Designing a minibinder against the ribonuclease VapC

The target is the bacterial ribonuclease VapC, the toxin half of a toxin-antitoxin pair. The chosen site poses a mixed chemical problem. Greasy and aromatic side chains sit close to a cluster of acids, with several arginines among them. A binder must cover the nonpolar surface, offer polar or positive partners to the acids, and avoid setting like charges against each other. The structures and the changes in binding described here are all computed, read from a prediction model's view of each variant's interface, and none has been measured.

Target sequence: MSAPAGPLDALGRVVVDASVAIKWFVPEIHAAAARRLLREGLTLLAPDLIWAEVANALWRKWREQELPAEAVEGILDDFRRYPLHITSGESLYDVAWPVAQGSGRTFYDSLYLALAMSNGCPMVTADLRFYNAIKDTPWGRYCLWVEDVP

Starting binder, 79 residues: MTIELKSGNRLIVAIEGDKVLLYIKAVSREQLQRNPRLGRQARWYSAEELAELRRRGPDPELTDDVFAIVERELRRARR

A model of the two together, with the target as the first chain:
């Protein structure tokens, strides 16, 4: 099969960010939509930054007394074993830097877009601020709102 | 506290006041692939919500004996 004609890989591959991944484990708004990505035939990609971002999100939930320490530990252990295809952030720098310059998003956020662009597939986000910031830019074609994933 | 389930997975149980948190931690990568992605989020239950969960019928992980343990521990904590 040849590469997809546009930025969308006919949903054979998607990049996921921490806002999506956390919802696999916690009952927040959009969690049902996020969990639909855990389906056969869909390859989940992420930059290695995602490990730190999910861990920090869970640490915050523990600090704010939303989750006890034992649950955070269990979730982190499970998450590390999910079949994510991880890309080194270093390998994405040449794409991520122009994205950060042009989009005004942080370099960290731009790594997710860079990975999506490099693979010719979308990223999926549940972070409304991020989505709104890029949806009407040239990079918006690489970003799906979590509830809009078919 | 943790409870070993028949699948080999472990149920993490945390009690705060009159509520209990339940999370099923996978024992292996294979179990994660076998347990549906529609699976078990870390969720807080009141005693009433826990009883309702138990009434919803057979669950391959949360059997009646597991519920009995959790409910007993919740009662001990509420004392």
């Amino acid at each position: 099969m040849s590469a997809p004609a546009g930025p969308l890989d006919a949903l054979g591959r998607v990049v996921v960010d921490a806002s999506v991944a956390i919802k696999w484990f916690v009952p927040e708004i959009h969690a049902a939509a996020a969990r639909r990505l855990l389906r056969e035939g869909l390859t989940l990609l992420a930059p290695d930054l995602i490990w730190a971002e999910v861990a920090n999100a869970l640490w915050r939930k523990w600090r704010e007394q939303e989750l006890p320490a034992e649950a955070v530990e269990g979730i982190l252990d499970d998450f590390r074993r999910y079949p994510l295809h991880i890309t080194s952030g270093e390998s994405l720098y040449d794409v991520a830097w122009p994205v950060a310059q042009g989009s005004g998003r942080t370099f960290y956020d731009s790594l997710y877009l860079a990975l999506a662009m490099s693979n010719g597939c979308p990223m999926v986000t549940a972070d409304l601020r991020f989505y709104n910031a890029i949806k009407d830019t040239p990079w918006g074609r690489y970003c799906l709102w979590v509830e809009d994933v078919p | 506290m943790t409870i070993e389930l028949k699948s080999g997975n472990r149920l993490i149980v945390a009690i705060e006041g009159d509520k209990v948190l339940l999370y099923i931690k996978a024992v292996s990568r294979e179990q994660l692939q076998r347990n549906p992605r529609l699976g078990r989020q870390a969720r807080w239950y009141s005693a009433e919500e826990l009883a309702e969960l138990r009434r919803r019928g057979p669950d391959p992980e949360l059997t009646d004996d597991v519920f009995a343990i959790v409910e007993r521990e919740l009662r001990r904590a509420r004392r």

On the target, the nonpolar part of the site includes Trp24, Phe25, Pro27, Leu38, Pro68 and Ala71. The acids are Glu70, Asp77 and Asp78, with Arg35, Arg39 and Arg81 nearby. The starting binder meets this surface with strands 2 to 4, helix 1 and the loops beside them. It is the first running best.

1. Mutant 1 carries Tyr23Ala/Leu32Ile, in strand 3 and helix 1. It is predicted to bind far more weakly, so the starting design remains the running best. Before the change, Tyr23 packs against the target's Phe25, Gly74, Ile75 and Asp78 and hydrogen-bonds to Asp78, while Leu32 covers Asp78, Arg81 and Tyr82. Afterwards the model settles on no reliable placement, so the new contacts cannot be read. Alanine lacks tyrosine's aromatic ring and hydroxyl, which may account for much of the loss, but the two mutations are not separated here.

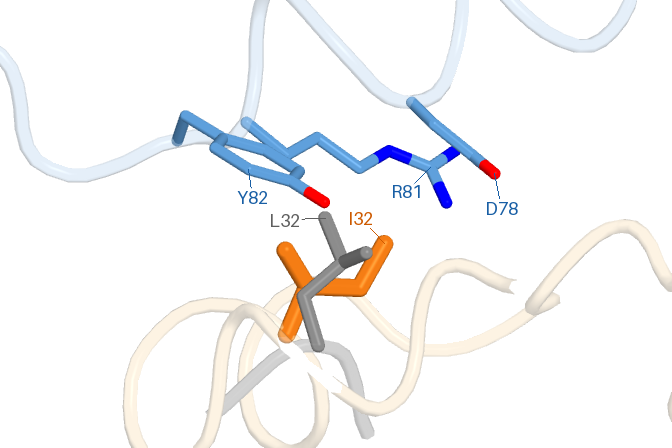
Close-up of Leu32Ile, with the old side chain gray, the new one orange, and the target's Asp78, Arg81 and Tyr82 blue. These views use one predicted model apiece and draw its polar contacts as dashes; the description keeps to bonds found in a majority of the models.

2. Mutant 2 carries Ile24Arg, in strand 3. The mutation is predicted to be harmless, with binding about level, and the running best is kept. Residue 24 makes only marginal contact with the target's Asp78, both as isoleucine and as arginine. The neighboring Lys25 gains a salt bridge with Asp78, yet this brings no predicted benefit. A side chain so near the edge of the interface probably has little influence on it.

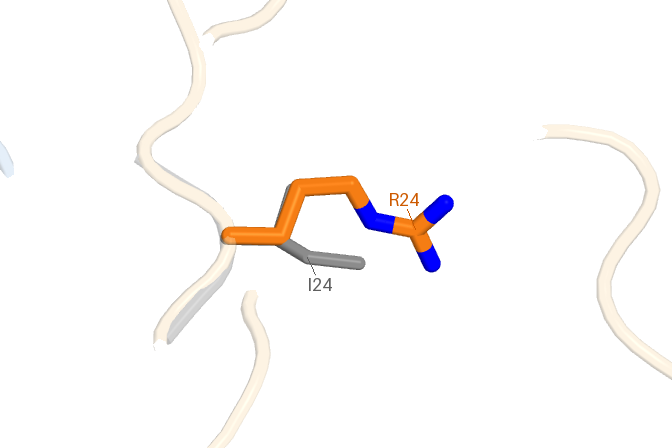
Close-up of Ile24Arg, with no target residue close enough to be drawn.

3. Mutant 3 carries Val27Arg/Arg37Leu, in the loop after strand 3 and in helix 1. Together they are predicted to be helpful, and this mutant becomes the running best. At position 27, a backbone hydrogen bond to the target's Arg81 gives way to a glancing contact. At position 37, arginine had hydrogen-bonded to the backbone of Leu38 and packed on Leu38 and Arg39; leucine packs on Arg35 and Leu38 instead. These contacts do not clearly explain the gain, and neither mutation can claim it alone.

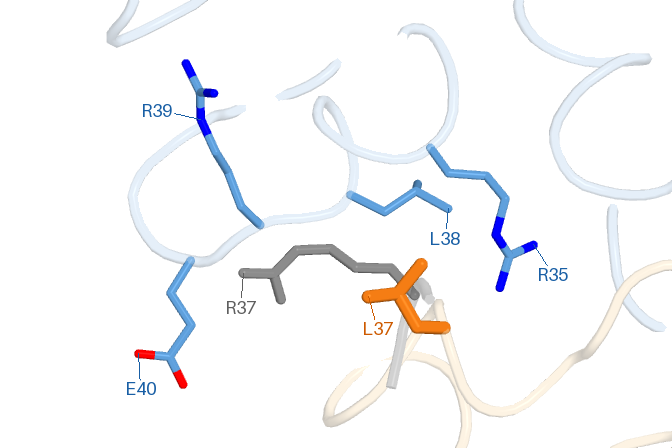
Close-up of Arg37Leu with the target's Arg35, Leu38, Arg39 and Glu40.

4. Mutant 4 carries Ala42Ile, in the loop before strand 4. This single mutation is predicted to be very harmful, and the running best stands. Ala42 lies against the target's Phe25, and the two backbones share a hydrogen bond. With isoleucine there, the model no longer finds a dependable pose. The likely reason is size: the larger side chain may not fit where the two backbones come this close.

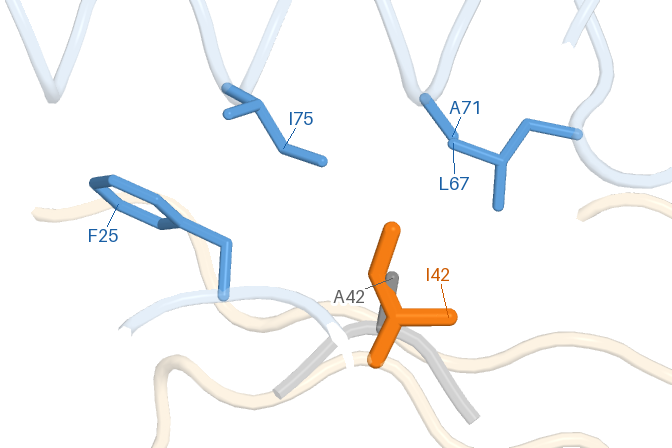
Close-up of Ala42Ile with the target's Phe25, Leu67, Ala71 and Ile75.

5. Mutant 5 carries Ile24Arg/Ser28Val, in strand 3 and the loop that follows it. It is predicted to bind far more weakly and is not carried forward. Arg24 again makes only marginal contact with the target's Asp78, and Lys25 again gains a salt bridge there. Val28 now packs on the target's Arg81, which Ser28 had scarcely met, while the neighboring Ala26 loses its backbone hydrogen bond to Arg81. Ile24Arg was harmless alone in the starting design, so suspicion falls on Ser28Val, though the background has since changed.

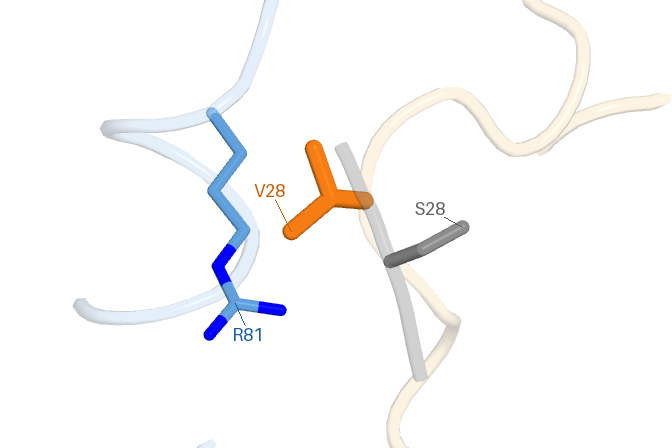
Close-up of Ser28Val with the target's Arg81.

6. Mutant 6 carries Arg40Gly, in the loop between helix 1 and strand 4. It is predicted to bind more tightly and becomes the running best. Arg40 had no lasting contact with the target, and Gly40 only grazes Trp24, Phe25 and Arg35. Contacts this faint do not explain the improvement.

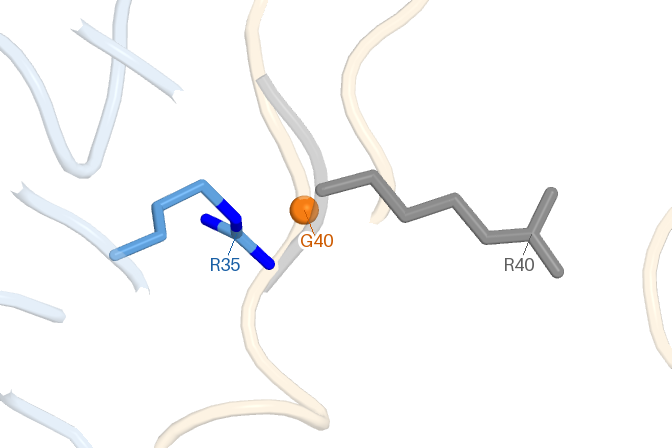
Close-up of Arg40Gly with the target's Arg35.

7. Mutant 7 carries Lys25Ile/Arg43Tyr, in strands 3 and 4. The pair is predicted to be harmful, and the running best does not change. Lys25 packs on the target's Gly74 and Asp77 and forms a salt bridge with Asp77, despite having the like-charged Arg81 close by. Ile25 keeps only the contact with Gly74. Residue 43 packs on Pro27 before and after. Losing the positive partner for Asp77 is a plausible cause, although Arg43Tyr may contribute.

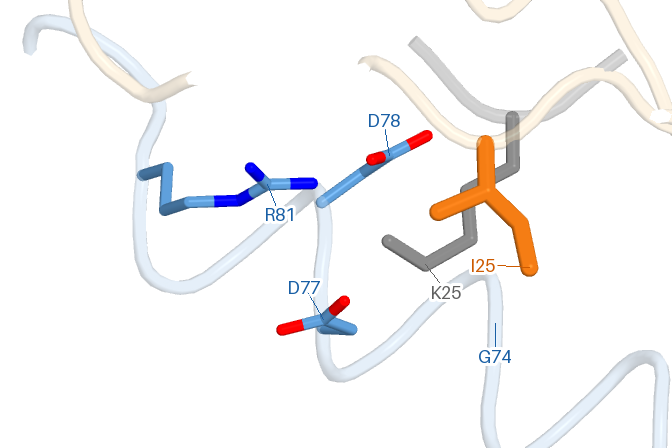
Close-up of Lys25Ile with the target's Gly74, Asp77, Asp78 and Arg81.

8. Mutant 8 carries Ala42Asp, in the loop before strand 4. A large loss of binding is predicted, and the running best holds. As with isoleucine at this position, no trustworthy pose emerges, so the fate of the backbone hydrogen bond to the target's Phe25 cannot be read. Aspartate is also larger than alanine, and it would bring a charge to a nonpolar neighbor.

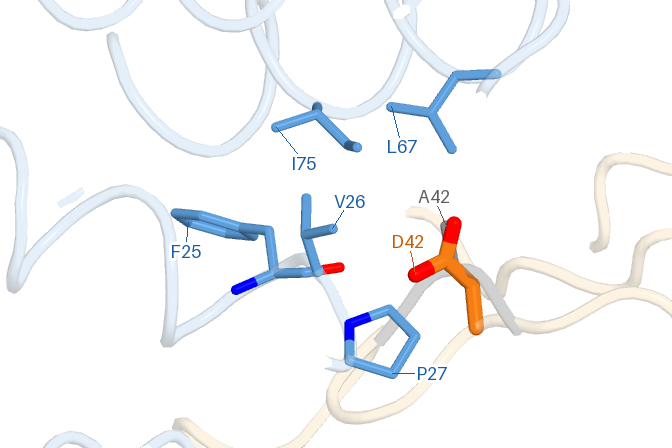
Close-up of Ala42Asp with the target's Phe25, Val26, Pro27, Leu67 and Ile75.

9. Mutant 9 carries Ala26Tyr, in the loop after strand 3. It is predicted to be very harmful and is set aside. The backbone hydrogen bond from residue 26 to the target's Arg81 survives. What disappears is another backbone hydrogen bond, from the binder's Pro36 to the target's Tyr82. That loss looks small beside the size of the drop, so the contacts leave the result largely unexplained.

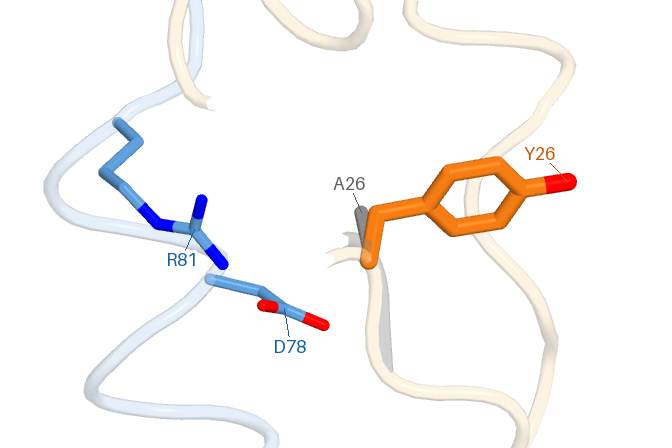
Close-up of Ala26Tyr with the target's Asp78 and Arg81.

10. Mutant 10 carries Pro36Leu, in helix 1. The mutation is predicted to be helpful, and the mutant becomes the running best. Pro36 had packed on the target's Leu38, Tyr82 and Pro83 and made a backbone hydrogen bond to Tyr82. Leu36 packs on Trp24, Phe25 and Tyr82. Elsewhere, Arg29 gains a hydrogen bond to the backbone of Arg81, while Tyr23, Leu37 and Gln41 each give up a contact. The likely advantage is a flexible nonpolar side chain set against aromatic ones.

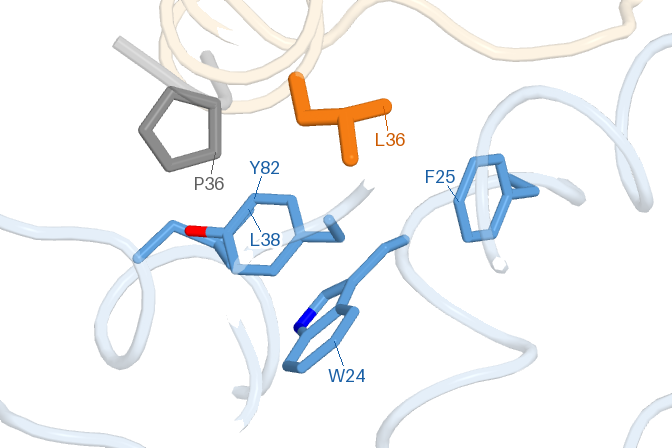
Close-up of Pro36Leu, with the old binder laid onto the new pose, and the target's Trp24, Phe25, Leu38 and Tyr82.

11. Mutant 11 carries Leu37Arg/Gly40Arg/Ser46Thr, in helix 1 and the loops on either side of strand 4. Tighter binding is predicted, and this is the new running best. The first two mutations restore the starting residues. Leu37 had packed on the target's Leu38; Arg37 keeps that contact, adds a hydrogen bond to Leu38's backbone and forms a salt bridge with the target's Glu40. Residue 40 still only brushes Trp24, and residue 46 has no lasting contact in either form. The opposite charges of Arg37 and Glu40 offer a plausible reason, but the three mutations are not separated.

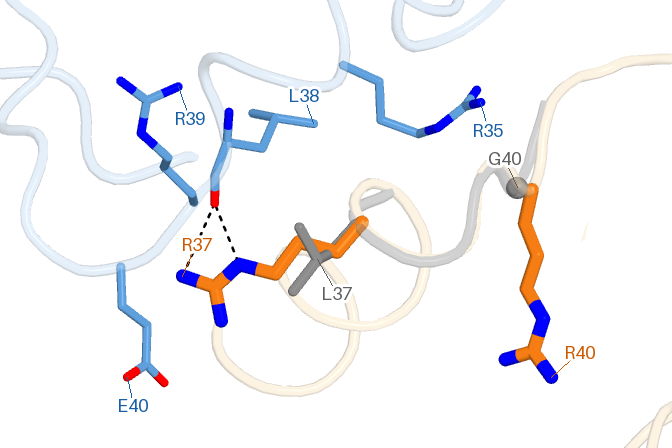
Close-up of Leu37Arg/Gly40Arg with the target's Arg35, Leu38, Arg39 and Glu40.

12. Mutant 12 carries Ala14Ser/Lys25Asn/Gln41Phe, in strands 2 and 3 and the loop before strand 4. It is predicted to bind more weakly, leaving the running best in place. Ser14 keeps its packing on the target's Pro68 and adds a hydrogen bond to Glu70. Asn25 trades the salt bridge with Asp77 for hydrogen bonds to Asp78 and the backbone of Gly74. Phe41 loses Gln41's hydrogen bonds to the backbones of Lys23 and Val26, but reaches Trp24 and Ala31 as well as Phe25, Val26 and Pro27. More contact does not bring tighter predicted binding here, and the blame cannot be divided.

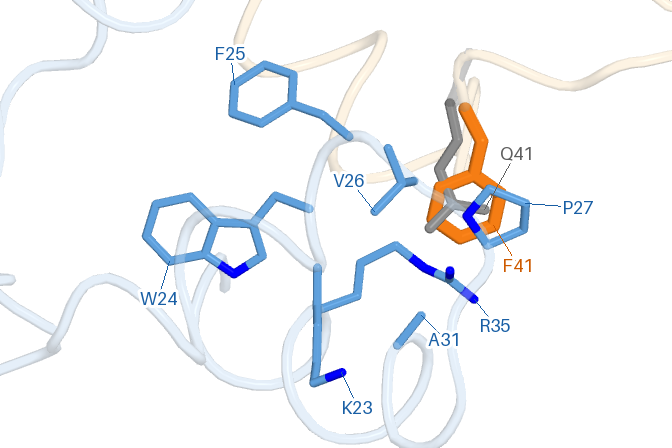
Close-up of Gln41Phe with the target's Lys23, Trp24, Phe25, Val26, Pro27, Ala31 and Arg35.

13. Mutant 13 carries Leu21Met/Ala26Asp/Gly39Ser, in strand 3 and the loops on either side of helix 1. The combination is predicted to be very harmful, and the running best is retained. Met21 keeps the packing on the target's Pro68 and Ala71, and Ser39 gains contact with Arg35. Asp26 keeps the backbone hydrogen bond to Arg81 but loses the one to Asp78, and now sets a negative charge near that aspartate. Repulsion between the two acids is the likeliest cause, though no single mutation is isolated.

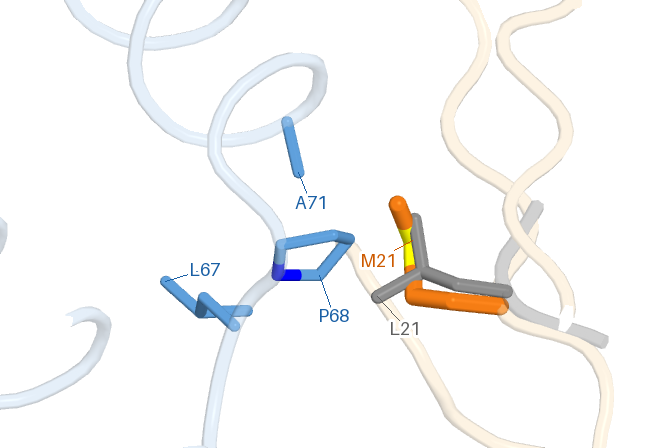
Close-up of Leu21Met with the target's Leu67, Pro68 and Ala71.

14. Mutant 14 carries Gln33Glu/Leu36Ala/Gln41Glu, in helix 1 and the loop before strand 4. Binding is predicted to be far weaker, and the running best stays. Glu33 keeps its contact with the target's Tyr82 but loses Pro83. Ala36 gives up the packing on Trp24, Phe25 and Tyr82. Glu41 forms a salt bridge with Arg35 but loses the hydrogen bonds to the backbones of Lys23 and Val26. Alanine is probably too small to replace Leu36, although the other two mutations may share the blame.

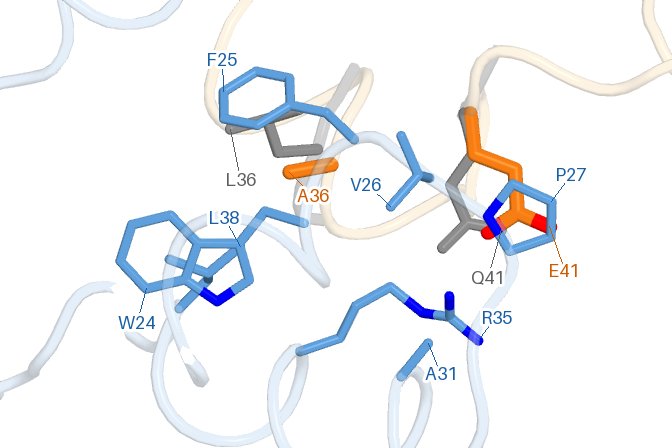
Close-up of Gln41Glu/Leu36Ala with the target's Trp24, Phe25, Val26, Pro27, Ala31, Arg35 and Leu38.

15. Mutant 15 carries Lys25Asn/Ala26His/Gln41Met, in strand 3 and the loops after it and before strand 4. Together they are predicted to be harmless, and the running best is unchanged. Asn25 exchanges the salt bridge for hydrogen bonds to the target's Asp77, Asp78 and the backbone of Gly74. His26 keeps both backbone hydrogen bonds, to Asp78 and Arg81, and adds a side-chain hydrogen bond to Asp78. Met41 loses the hydrogen bonds to Lys23 and Val26 but keeps its packing. The new polar contacts with the acids may offset what is lost.

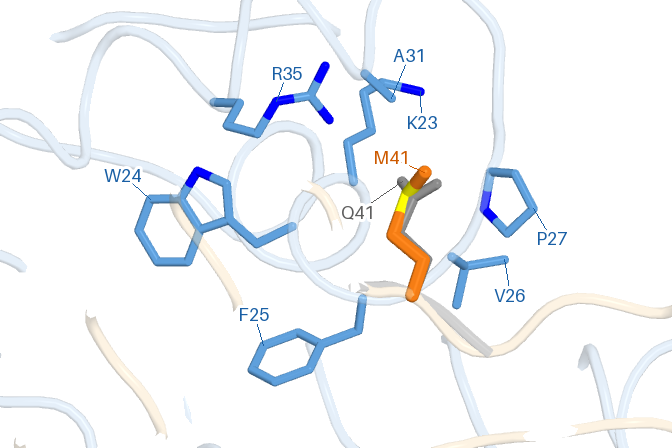
Close-up of Gln41Met with the target's Lys23, Trp24, Phe25, Val26, Pro27, Ala31 and Arg35.

16. Mutant 16 carries Tyr23Trp/Gln41Met, in strand 3 and the loop before strand 4. It is predicted to bind more weakly and is not adopted. Trp23 touches the target's Gly74, Ile75 and Asp78, but loses Tyr23's packing on Phe25 and its hydrogen bond to Asp78. Met41 again keeps its packing without the hydrogen bonds. Because Gln41Met was tolerated in mutant 15, the tryptophan is the stronger suspect, though the companion mutations differ.

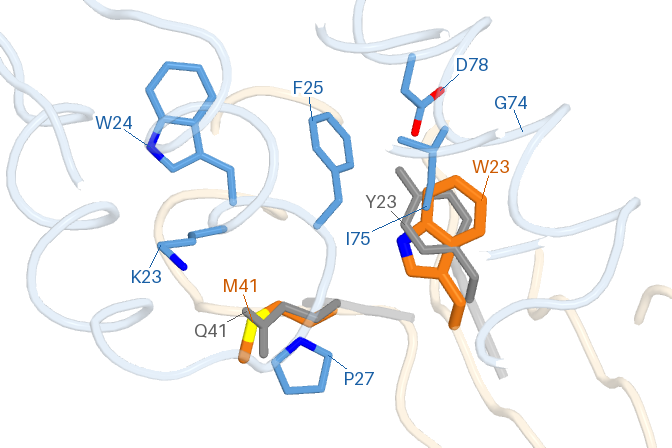
Close-up of Gln41Met/Tyr23Trp with the target's Lys23, Trp24, Phe25, Pro27, Gly74, Ile75 and Asp78.

The overall best is mutant 11, which is predicted to bind far more tightly than the starting design. It differs from the start by Val27Arg, Pro36Leu and Ser46Thr.

Final binder: MTIELKSGNRLIVAIEGDKVLLYIKARSREQLQRNLRLGRQARWYTAEELAELRRRGPDPELTDDVFAIVERELRRARR

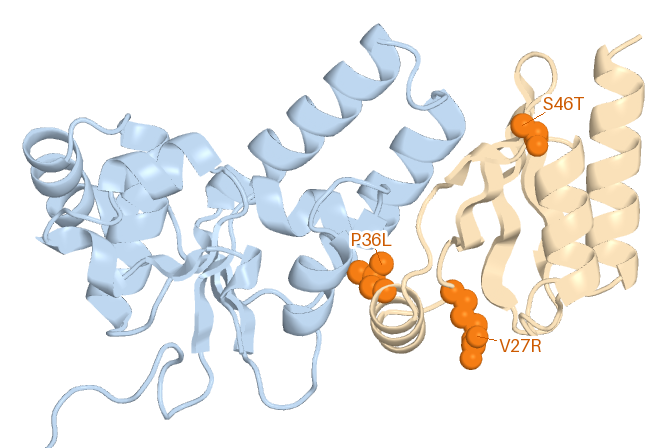
The whole final complex, with the target pale blue, the binder pale orange, and the side chains that differ from the start shown as orange spheres.

What does this target want from a binder? The clearest predictions come from mutations tested alone. Position 42 favors a small alanine beside the target's Phe25, since isoleucine and aspartate are both predicted to be very harmful. Position 36 favors leucine over proline, against Trp24, Phe25 and Tyr82; alanine appears there only in a losing combination. Position 26 favors alanine over tyrosine, and histidine is tolerated in company.

Other preferences are less certain. Tyrosine suits position 23, where it combines an aromatic ring with a hydrogen bond to Asp78; alanine and tryptophan both appear in weaker mutants, never alone. Position 25 seems to need a polar or positive side chain facing Asp77 and Asp78, with lysine the safest choice, as asparagine gives mixed results. Glutamine at 41 remains the best supported, because no replacement improves the prediction. Arginine at 37 can pair with Glu40, but both arginine and leucine have featured in gains there, so its value depends on its surroundings. The same caution applies to position 40.

The predictions advise against bulk at position 42, an acid near Asp78, and a purely nonpolar side chain facing the acids at position 25. They also warn against judging a mutation by how much contact it adds.